A binder for this cupin domain-containing protein from Alphaproteobacteria faces a chemically mixed site. Its strands and loops set tyrosines and small aliphatic side chains beside acids and arginines, so a partner must cover nonpolar surface without stranding polar groups away from water. The binder here is a nanobody, numbered sequentially along its chain rather than by an antibody scheme. All structures and outcomes come from computation, not experiment.

Target sequence: MAELLVGPTPQCRNHGDYKSSDGELMVGTWDSTPYYRRAMAYRHYELMYLLDGGVTFIDAAGTEGTFVKEDIFLVEQGASCSWDSQVHVKKVYCIYRPA

Starting nanobody: DVQLQASGGGSVQAGGSLRLSCVASQNISSFALLGWYRQVPGSQRERVALIHEDKTFYAGSVEGRFTISRDNAKNSIYLQMNNLKPEDSAVYYCRASRGREYWGQGTQVTVSS

Structure prediction before any mutation:
Amino acid sequence: MAELLVGPTPQCRNHGDYKSSDGELMVGTWDSTPYYRRAMAYRHYELMYLLDGGVTFIDAAGTEGTFVKEDIFLVEQGASCSWDSQVHVKKVYCIYRPA
Amino acid sequence: DVQLQASGGGSVQAGGSLRLSCVASQNISSFALLGWYRQVPGSQRERVALIHEDKTFYAGSVEGRFTISRDNAKNSIYLQMNNLKPEDSAVYYCRASRGREYWGQGTQVTVSS
């Protein structure tokens, strides 16, 4: 992940609230200082609920999606997108990583 | 607050070329998206060309004829337009975005047959 960061390394905190016995489903909270991460393909499904801040995703076709506090959205497994947060972001996440 | 100043438009005959320029008031390397759009009266603004993470994307109608580029040292974005056709006539707008979007004021391109 460090290779995809543009600029200083962000300060992140993660708190895992739930993990299924097979390890395929994870739920938690995460927050971070601002950062830009270059496009990568997601290796999992991730449902995100933003508690604070905002983030812009840009997909392989150059389409922007900007999400803010109280938005709920899904990044599908295999989606290639960048992450751009210009303010502190806090989210609840639900990650599904099939074996 | 970012200001974009577009220039380089004009009138040309079909088959001709023009180079559009867009100068930003701030460092363009700070933006995630840099692009050119065009609009004819009564229609929606359409994307013509885009730069994202050193990759370029073009509308099918201009691919092979138009080239978007940038010069970070000059805080400038360019659109080289070759083999122009009457249907390329429009007001061309540059765009820069990172979360928020900023637009240039537009520059008129008129291609006569």
């Amino acid at each position: 992940m460090a290779e995809l960061l543009v600029g200083p390394t962000p300060q992140c905190r993660n708190h895992g609230d739930y993990k299924s016995s097979d390890g395929e489903l994870m739920v938690g909270t995460w927050d971070s200082t601002p950062y830009y991460r270059r496009a990568m393909a997601y290796r999992h499904y991730e449902l995100m609920y933003l508690l604070d801040g905002g983030v812009t995703f840009i997909d392989a076709a150059g389409t922007e999606g900007t999400f803010v506090k109280e938005d709920i959205f899904l990044v599908e497994q295999g989606a290639s997108c960048s992450w751009d947060s210009q303010v502190h972001v806090k989210k609840v996440y639900c990650i599904y990583r099939p074996a | 607050d970012v200001q974009l100043q577009a220039s380089g438009g004009g009138s040309v005959q079909a088959g001709g070329s023009l180079r559009l320029s867009c100068v930003a008031s701030q460092n363009i390397s700070s933006f995630a998206l840099l692009g050119w759009y065009r609009q004819v009266p009564g229609s929606q603004r359409e994307r013509v060309a885009l730069i994202h993470e050193d990759k370029t994307f073009y509308a099918g109608s201009v691919e092979g004829r138009f080239t978007i580029s940038r010069d970070n040292a000059k805080n400038s974005i360019y659109l080289q337009m070759n083999n122009l056709k009457p249907e390329d006539s429009a007001v061309y707008y540059c765009r820069a975005s990172r979360g928020r979007e900023y637009w240039g004021q537009g520059t008129q391109v008129t291609v006569s047959s």

Each trial mutates the incumbent, the best nanobody so far.

## Trial 1: Four positions

The first variant carries p.Leu33Phe/p.Phe57Ile/p.Arg95Tyr/p.Ser97Thr. Binder Leu33 touches target Ile58, Phe57 touches target Ala61, Arg95 forms a salt bridge with target Glu64, and Ser97 has no steady partner. The modelled interface deteriorates. No reliable binding geometry emerges; losing the salt bridge may contribute, but the mutations cannot be separated.

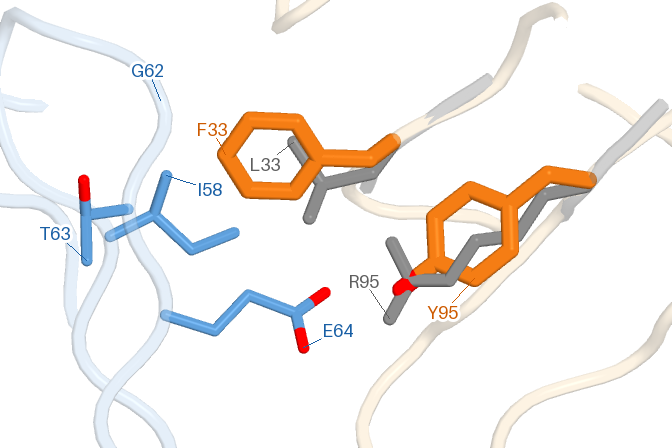
Mutations p.Leu33Phe/p.Arg95Tyr on the earlier pose, with old side chains gray, new ones orange, and target Ile58, Gly62, Thr63 and Glu64 blue. Here and below, any dashes link polar atoms that lie close in one sampled model; the description keeps to bonds found in a majority of the models.

## Trial 2: A shorter acid

In CDR3, p.Glu101Asp shortens a residue lacking steady target contact. The modelled interface holds about level, and the incumbent stays. Asp101 meets target Gln86 but lies near target Asp84, so repulsion may offset the added contact.

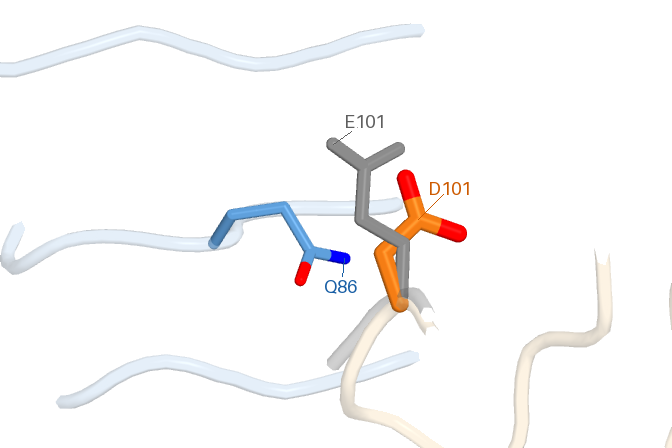
Mutation p.Glu101Asp beside target Gln86, with the old binder overlaid.

## Trial 3: Histidine to tyrosine

Mutation p.His52Tyr replaces a CDR2 ring that hydrogen-bonds to target Tyr36 and rests against target Ile58. The modelled interface deteriorates. The variant cannot be placed confidently, suggesting that the longer phenol cannot reproduce histidine's bonding geometry.

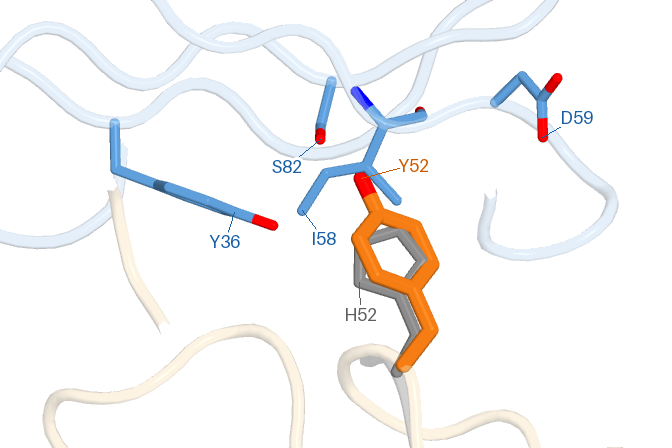
Mutation p.His52Tyr on the earlier pose, near target Tyr36, Ile58 and Ser82.

## Trial 4: Proline in CDR1

Binder Ala32 lies against target Tyr36. With p.Ala32Pro, the modelled interface improves, and the variant becomes the incumbent. Proline keeps that contact and adds target Val6; its ring probably supplies more nonpolar surface and may steady the loop.

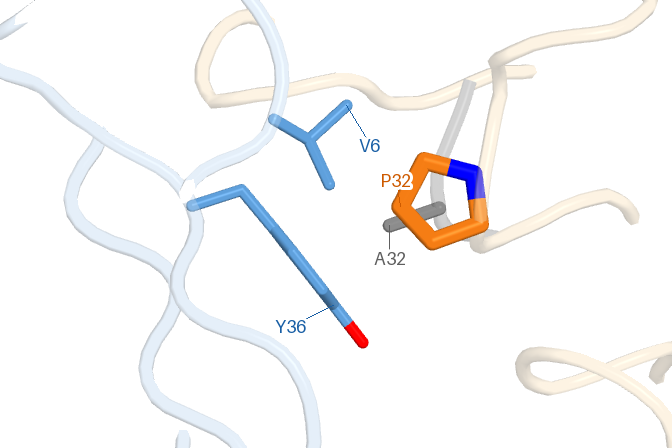
Mutation p.Ala32Pro by target Val6 and Tyr36, with the old binder overlaid.

## Trial 5: Arginine to glycine

Mutation p.Arg95Gly removes the CDR3 side chain paired with target Glu64. The modelled interface deteriorates sharply, leaving no dependable pose. The salt bridge is probably important, although glycine may also loosen the backbone.

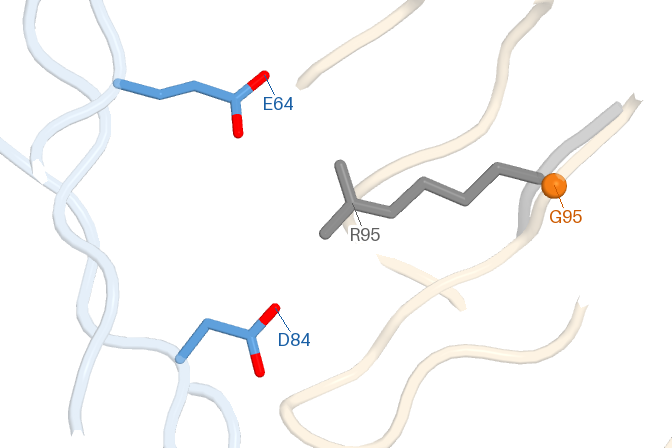
Mutation p.Arg95Gly on the earlier pose, near target Glu64 and Asp84.

## Trial 6: Serine to tryptophan

Binder Ser97 now hydrogen-bonds to target Asp84. Under p.Ser97Trp, the modelled interface deteriorates severely. The new contacts are uncertain, but an indole plausibly needs more room than this position offers.

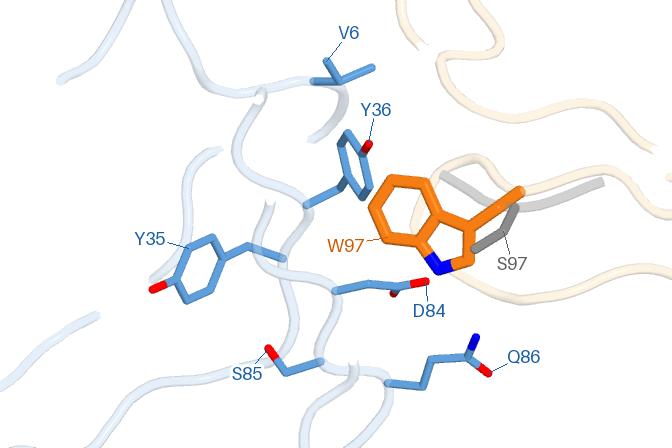
Mutation p.Ser97Trp near target Tyr35, Tyr36, Asp84 and Gln86.

## Trial 7: Leucine to methionine

Mutation p.Leu33Met replaces the branched CDR1 side chain touching target Ile58. The modelled interface is essentially unchanged in quality, so leucine stays. Methionine additionally reaches target Tyr36, while binder Glu101 stops packing against target Gln86; the effects may cancel.

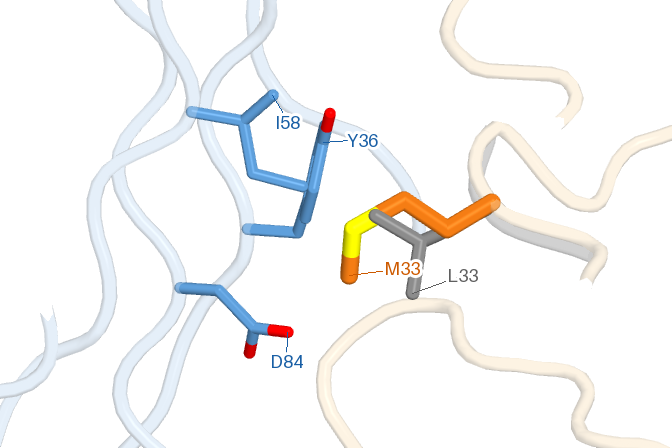
Mutation p.Leu33Met with target Tyr36, Ile58 and Asp84.

## Trial 8: Across the three loops

Next comes p.Ser29Leu/p.Leu33Tyr/p.Phe57Tyr/p.Glu101Ala. Ser29 has no regular partner, Leu33 meets target Ile58, Phe57 covers target Ala61 and Gly62, and Glu101 engages target Gln86 through packing and a backbone hydrogen bond. The modelled interface deteriorates greatly. Without a trustworthy pose, crowding by binder Tyr33 is only one possible cause.

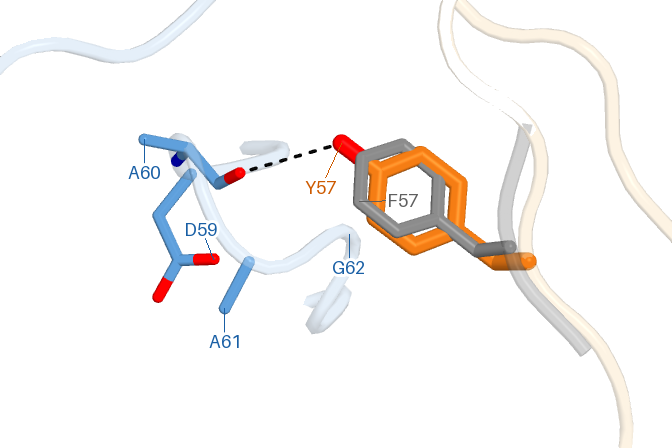
Mutation p.Phe57Tyr beside target Asp59 through Gly62.

## Trial 9: Glycine to phenylalanine

Mutation p.Gly99Phe adds a ring where CDR3 only grazes target Pro34 through Tyr36 and Asp84 through Gln86. The modelled interface improves, and the mutation is kept. Phe99 lies against target Val6, Gly7, Pro8 and Tyr35, probably burying nonpolar surface that glycine leaves exposed.

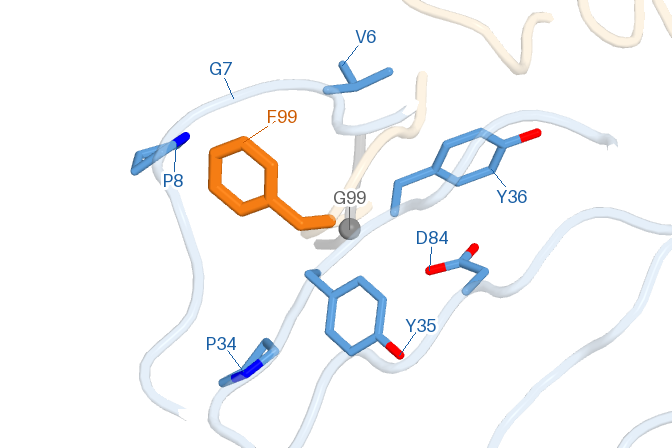
Mutation p.Gly99Phe with target Val6, Gly7, Pro8 and Tyr35.

## Trial 10: Proline in CDR2

Binder Glu53 touches target Tyr36, Arg38 and Ala39, hydrogen-bonding to the tyrosine and the alanine's backbone. With p.Glu53Pro, the modelled interface deteriorates steeply. No convincing pose remains, probably because proline lacks the carboxylate's hydrogen-bond acceptors and constrains the loop.

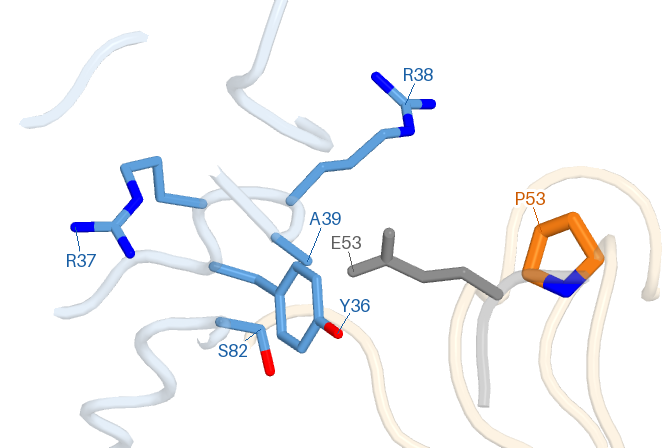
Mutation p.Glu53Pro on the earlier pose, near target Tyr36, Arg38 and Ala39.

## Trial 11: Phenylalanine to methionine

Mutation p.Phe57Met replaces the CDR2 ring spanning target Ala60, Ala61 and Gly62. The modelled interface deteriorates markedly. Methionine retains only the glycine contact, and binder Phe99 loses target Val6. In this setting, a flat ring seems to cover the small residues better than a flexible chain.

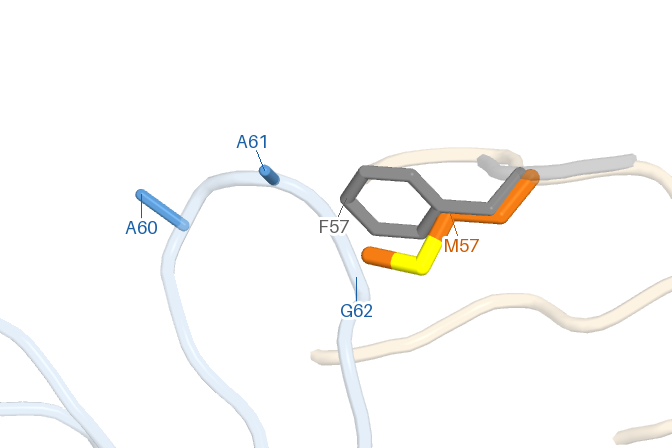
Mutation p.Phe57Met against target Ala60, Ala61 and Gly62.

## Trial 12: Four nonpolar residues

The set p.Pro32Val/p.Leu33Ser/p.Phe57Tyr/p.Phe99Val alters the respective partners of target Val6 and Tyr36; Tyr36 and Ile58; Ala60 through Gly62; and Val6 through Pro8 plus Tyr35. The modelled interface deteriorates heavily.

Val32 preserves proline's contacts, but Ser33 has no steady partner, Tyr57 misses target Ala60, and Val99 trades its packing for a backbone hydrogen bond to target Gln86. Binder Ser97 loses its bond to that glutamine, while Arg95 gains a salt bridge to target Asp84. Lost nonpolar coverage probably outweighs the polar gains.

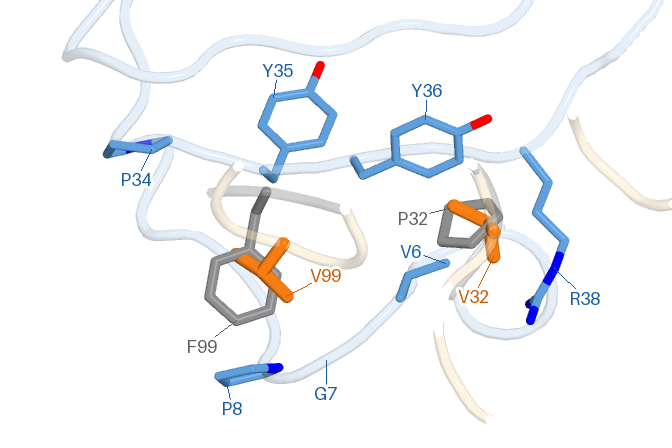
Mutations p.Pro32Val/p.Phe99Val near target Val6, Pro8, Tyr35 and Tyr36.

## Trial 13: Moving a branch

Binder Leu33 now touches target Tyr36 and Ile58. With p.Leu33Ile, the modelled interface improves, giving a new incumbent. The partners are identical and do not explain the gain; branching nearer the backbone may fit more snugly.

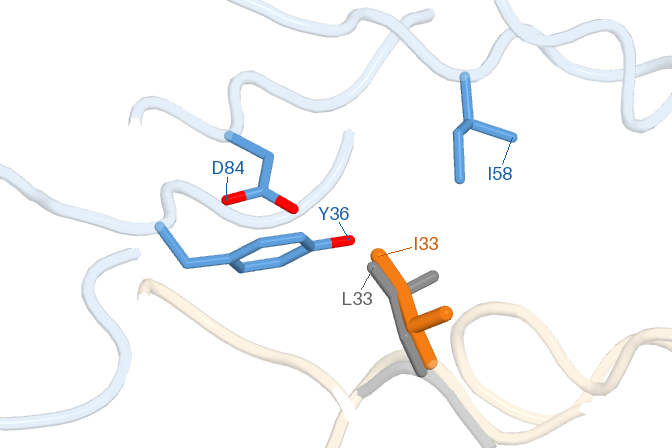
Mutation p.Leu33Ile with target Tyr36, Ile58 and Asp84.

## Trial 14: Position 57 with Ile33

Mutation p.Phe57Met recurs on the new incumbent, whose ring still spans target Ala60 through Gly62. The modelled interface again deteriorates sharply. Methionine reaches only target Gly62, consistent with inadequate coverage.

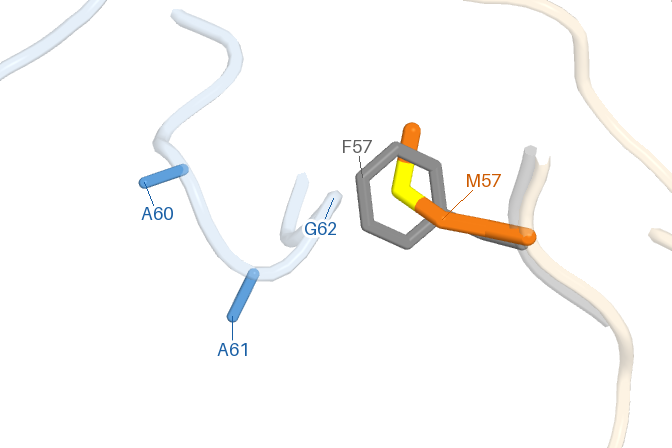
Mutation p.Phe57Met beside target Ala60, Ala61 and Gly62.

## Trial 15: Four polar residues

This variant carries p.Ser30Thr/p.His52Phe/p.Ser97Glu/p.Glu101Asp. Ser30 skims target Val6, and His52 hydrogen-bonds to target Tyr36 and Ser82 while touching Ile58. Ser97 and Glu101 both bond to target Gln86, the latter through a backbone hydrogen bond. The modelled interface deteriorates severely, with no reliable placement. Phenylalanine cannot make histidine's hydrogen bonds, and Glu97 might repel target Asp84, but neither cause is isolated.

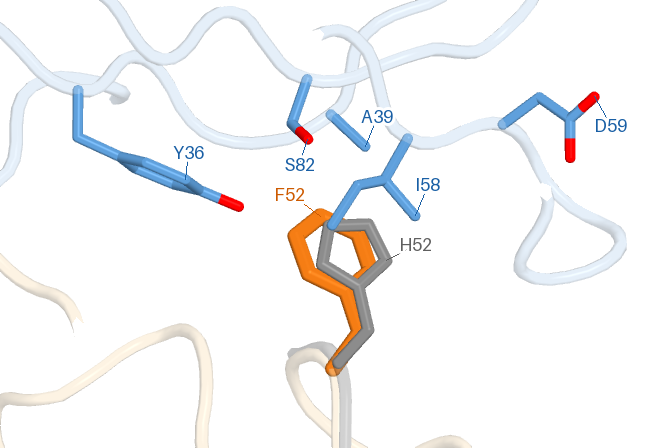
Mutation p.His52Phe on the earlier pose, near target Tyr36, Ile58 and Ser82.

## Trial 16: CDR1 and CDR3

In p.Pro32Ala/p.Ser97Gly/p.Phe99Tyr/p.Arg100Tyr, the outgoing proline touches target Val6 and Tyr36, and the phenylalanine covers target Val6 through Pro8, Pro34 and Tyr35. The serine hydrogen-bonds to target Gln86, which the arginine only brushes. The modelled interface deteriorates greatly.

Ala32 loses target Val6, Gly97 has no steady contact, and Tyr100 stays peripheral. Tyr99 gives up target Val6 and Gly7 while gaining a backbone hydrogen bond to Gln86, and binder Glu53 stops packing against target Tyr36. These losses probably accumulate.

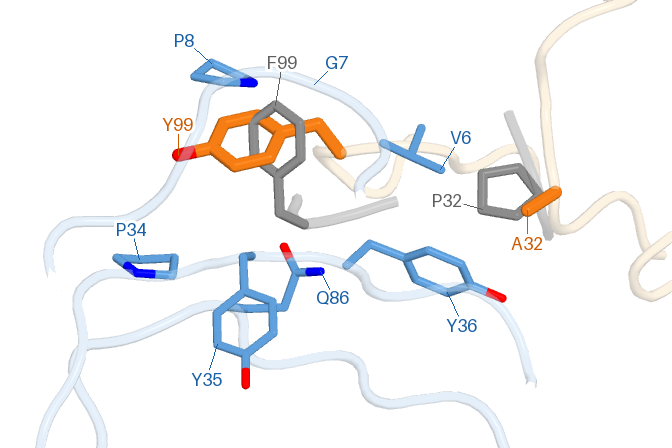
Mutations p.Pro32Ala/p.Phe99Tyr near target Val6, Pro8, Tyr35, Tyr36 and Gln86.

## Trial 17: CDR2 and CDR3

Here the mutations are p.Phe57Met/p.Ser97Val/p.Arg98Tyr/p.Glu101Asp. Phe57 covers target Ala60 through Gly62, Arg98 touches target Val6, and Ser97 and Glu101 engage target Gln86. The modelled interface improves, and all four are kept.

Tyr98 covers target Val6 and Gly7, which binder Phe99 relinquishes. Asp101 hydrogen-bonds to target Gln86, while Val97 only grazes it and target Asp84. Met57 now reaches target Ala61 as well as Gly62. Since that mutation alone is twice unfavorable, the CDR3 changes probably compensate for it or accommodate it, though none can be credited individually.

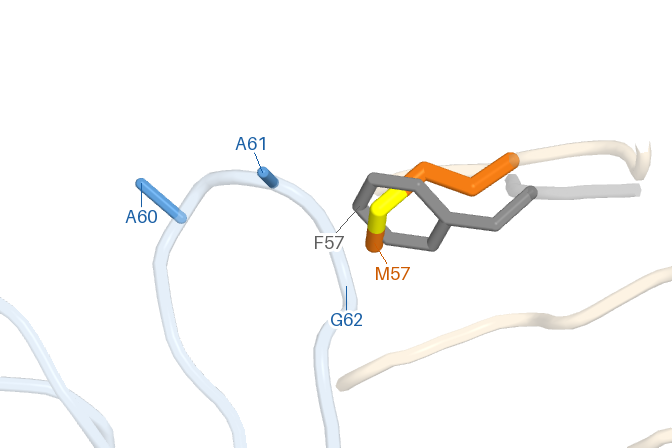
Mutation p.Phe57Met with target Ala60, Ala61 and Gly62.

## The resulting design

The best design carries p.Ala32Pro/p.Leu33Ile/p.Phe57Met/p.Ser97Val/p.Arg98Tyr/p.Gly99Phe/p.Glu101Asp. Its modelled interface improves greatly on the start and is predicted with confidence.

Final nanobody: DVQLQASGGGSVQAGGSLRLSCVASQNISSFPILGWYRQVPGSQRERVALIHEDKTMYAGSVEGRFTISRDNAKNSIYLQMNNLKPEDSAVYYCRAVYFRDYWGQGTQVTVSS

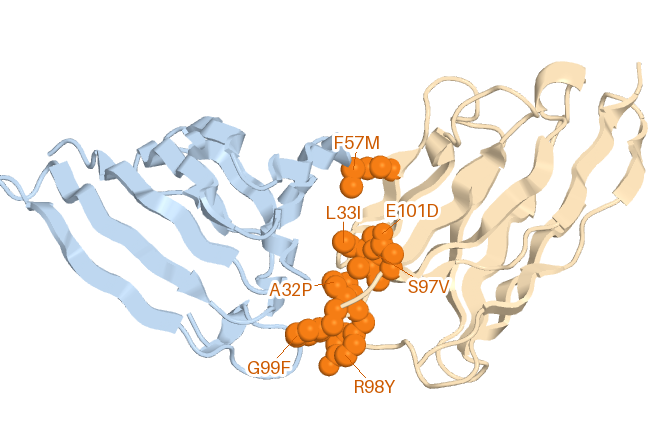
The final complex, with the target pale blue, the binder pale orange and side chains that differ from the start as orange spheres.

## What the site favors

The predictions favor retaining the binder's polar core: His52 bonded to target Tyr36 and Ser82, Glu53 to target Tyr36 and the Ala39 backbone, and Arg95 paired with target Glu64. Framework Tyr37 and Arg47, untested by mutation, also engage that glutamate, and binder Asp101 bonds to target Gln86.

Around this core, they favor fitted nonpolar side chains: proline at 32 against target Tyr36, isoleucine at 33 against target Tyr36 and Ile58, and phenylalanine at 99 over target Pro8, Pro34 and Tyr35. Tyrosine at 98, covering target Val6 and Gly7, is supported only in combination. Position 57 favors phenylalanine over methionine when changed alone, with methionine accepted alongside the remodelled CDR3.

They disfavor larger rings at 52, proline at 53, removal of Arg95, tryptophan at 97, and combinations that surrender nonpolar coverage, even when new hydrogen bonds or salt bridges appear.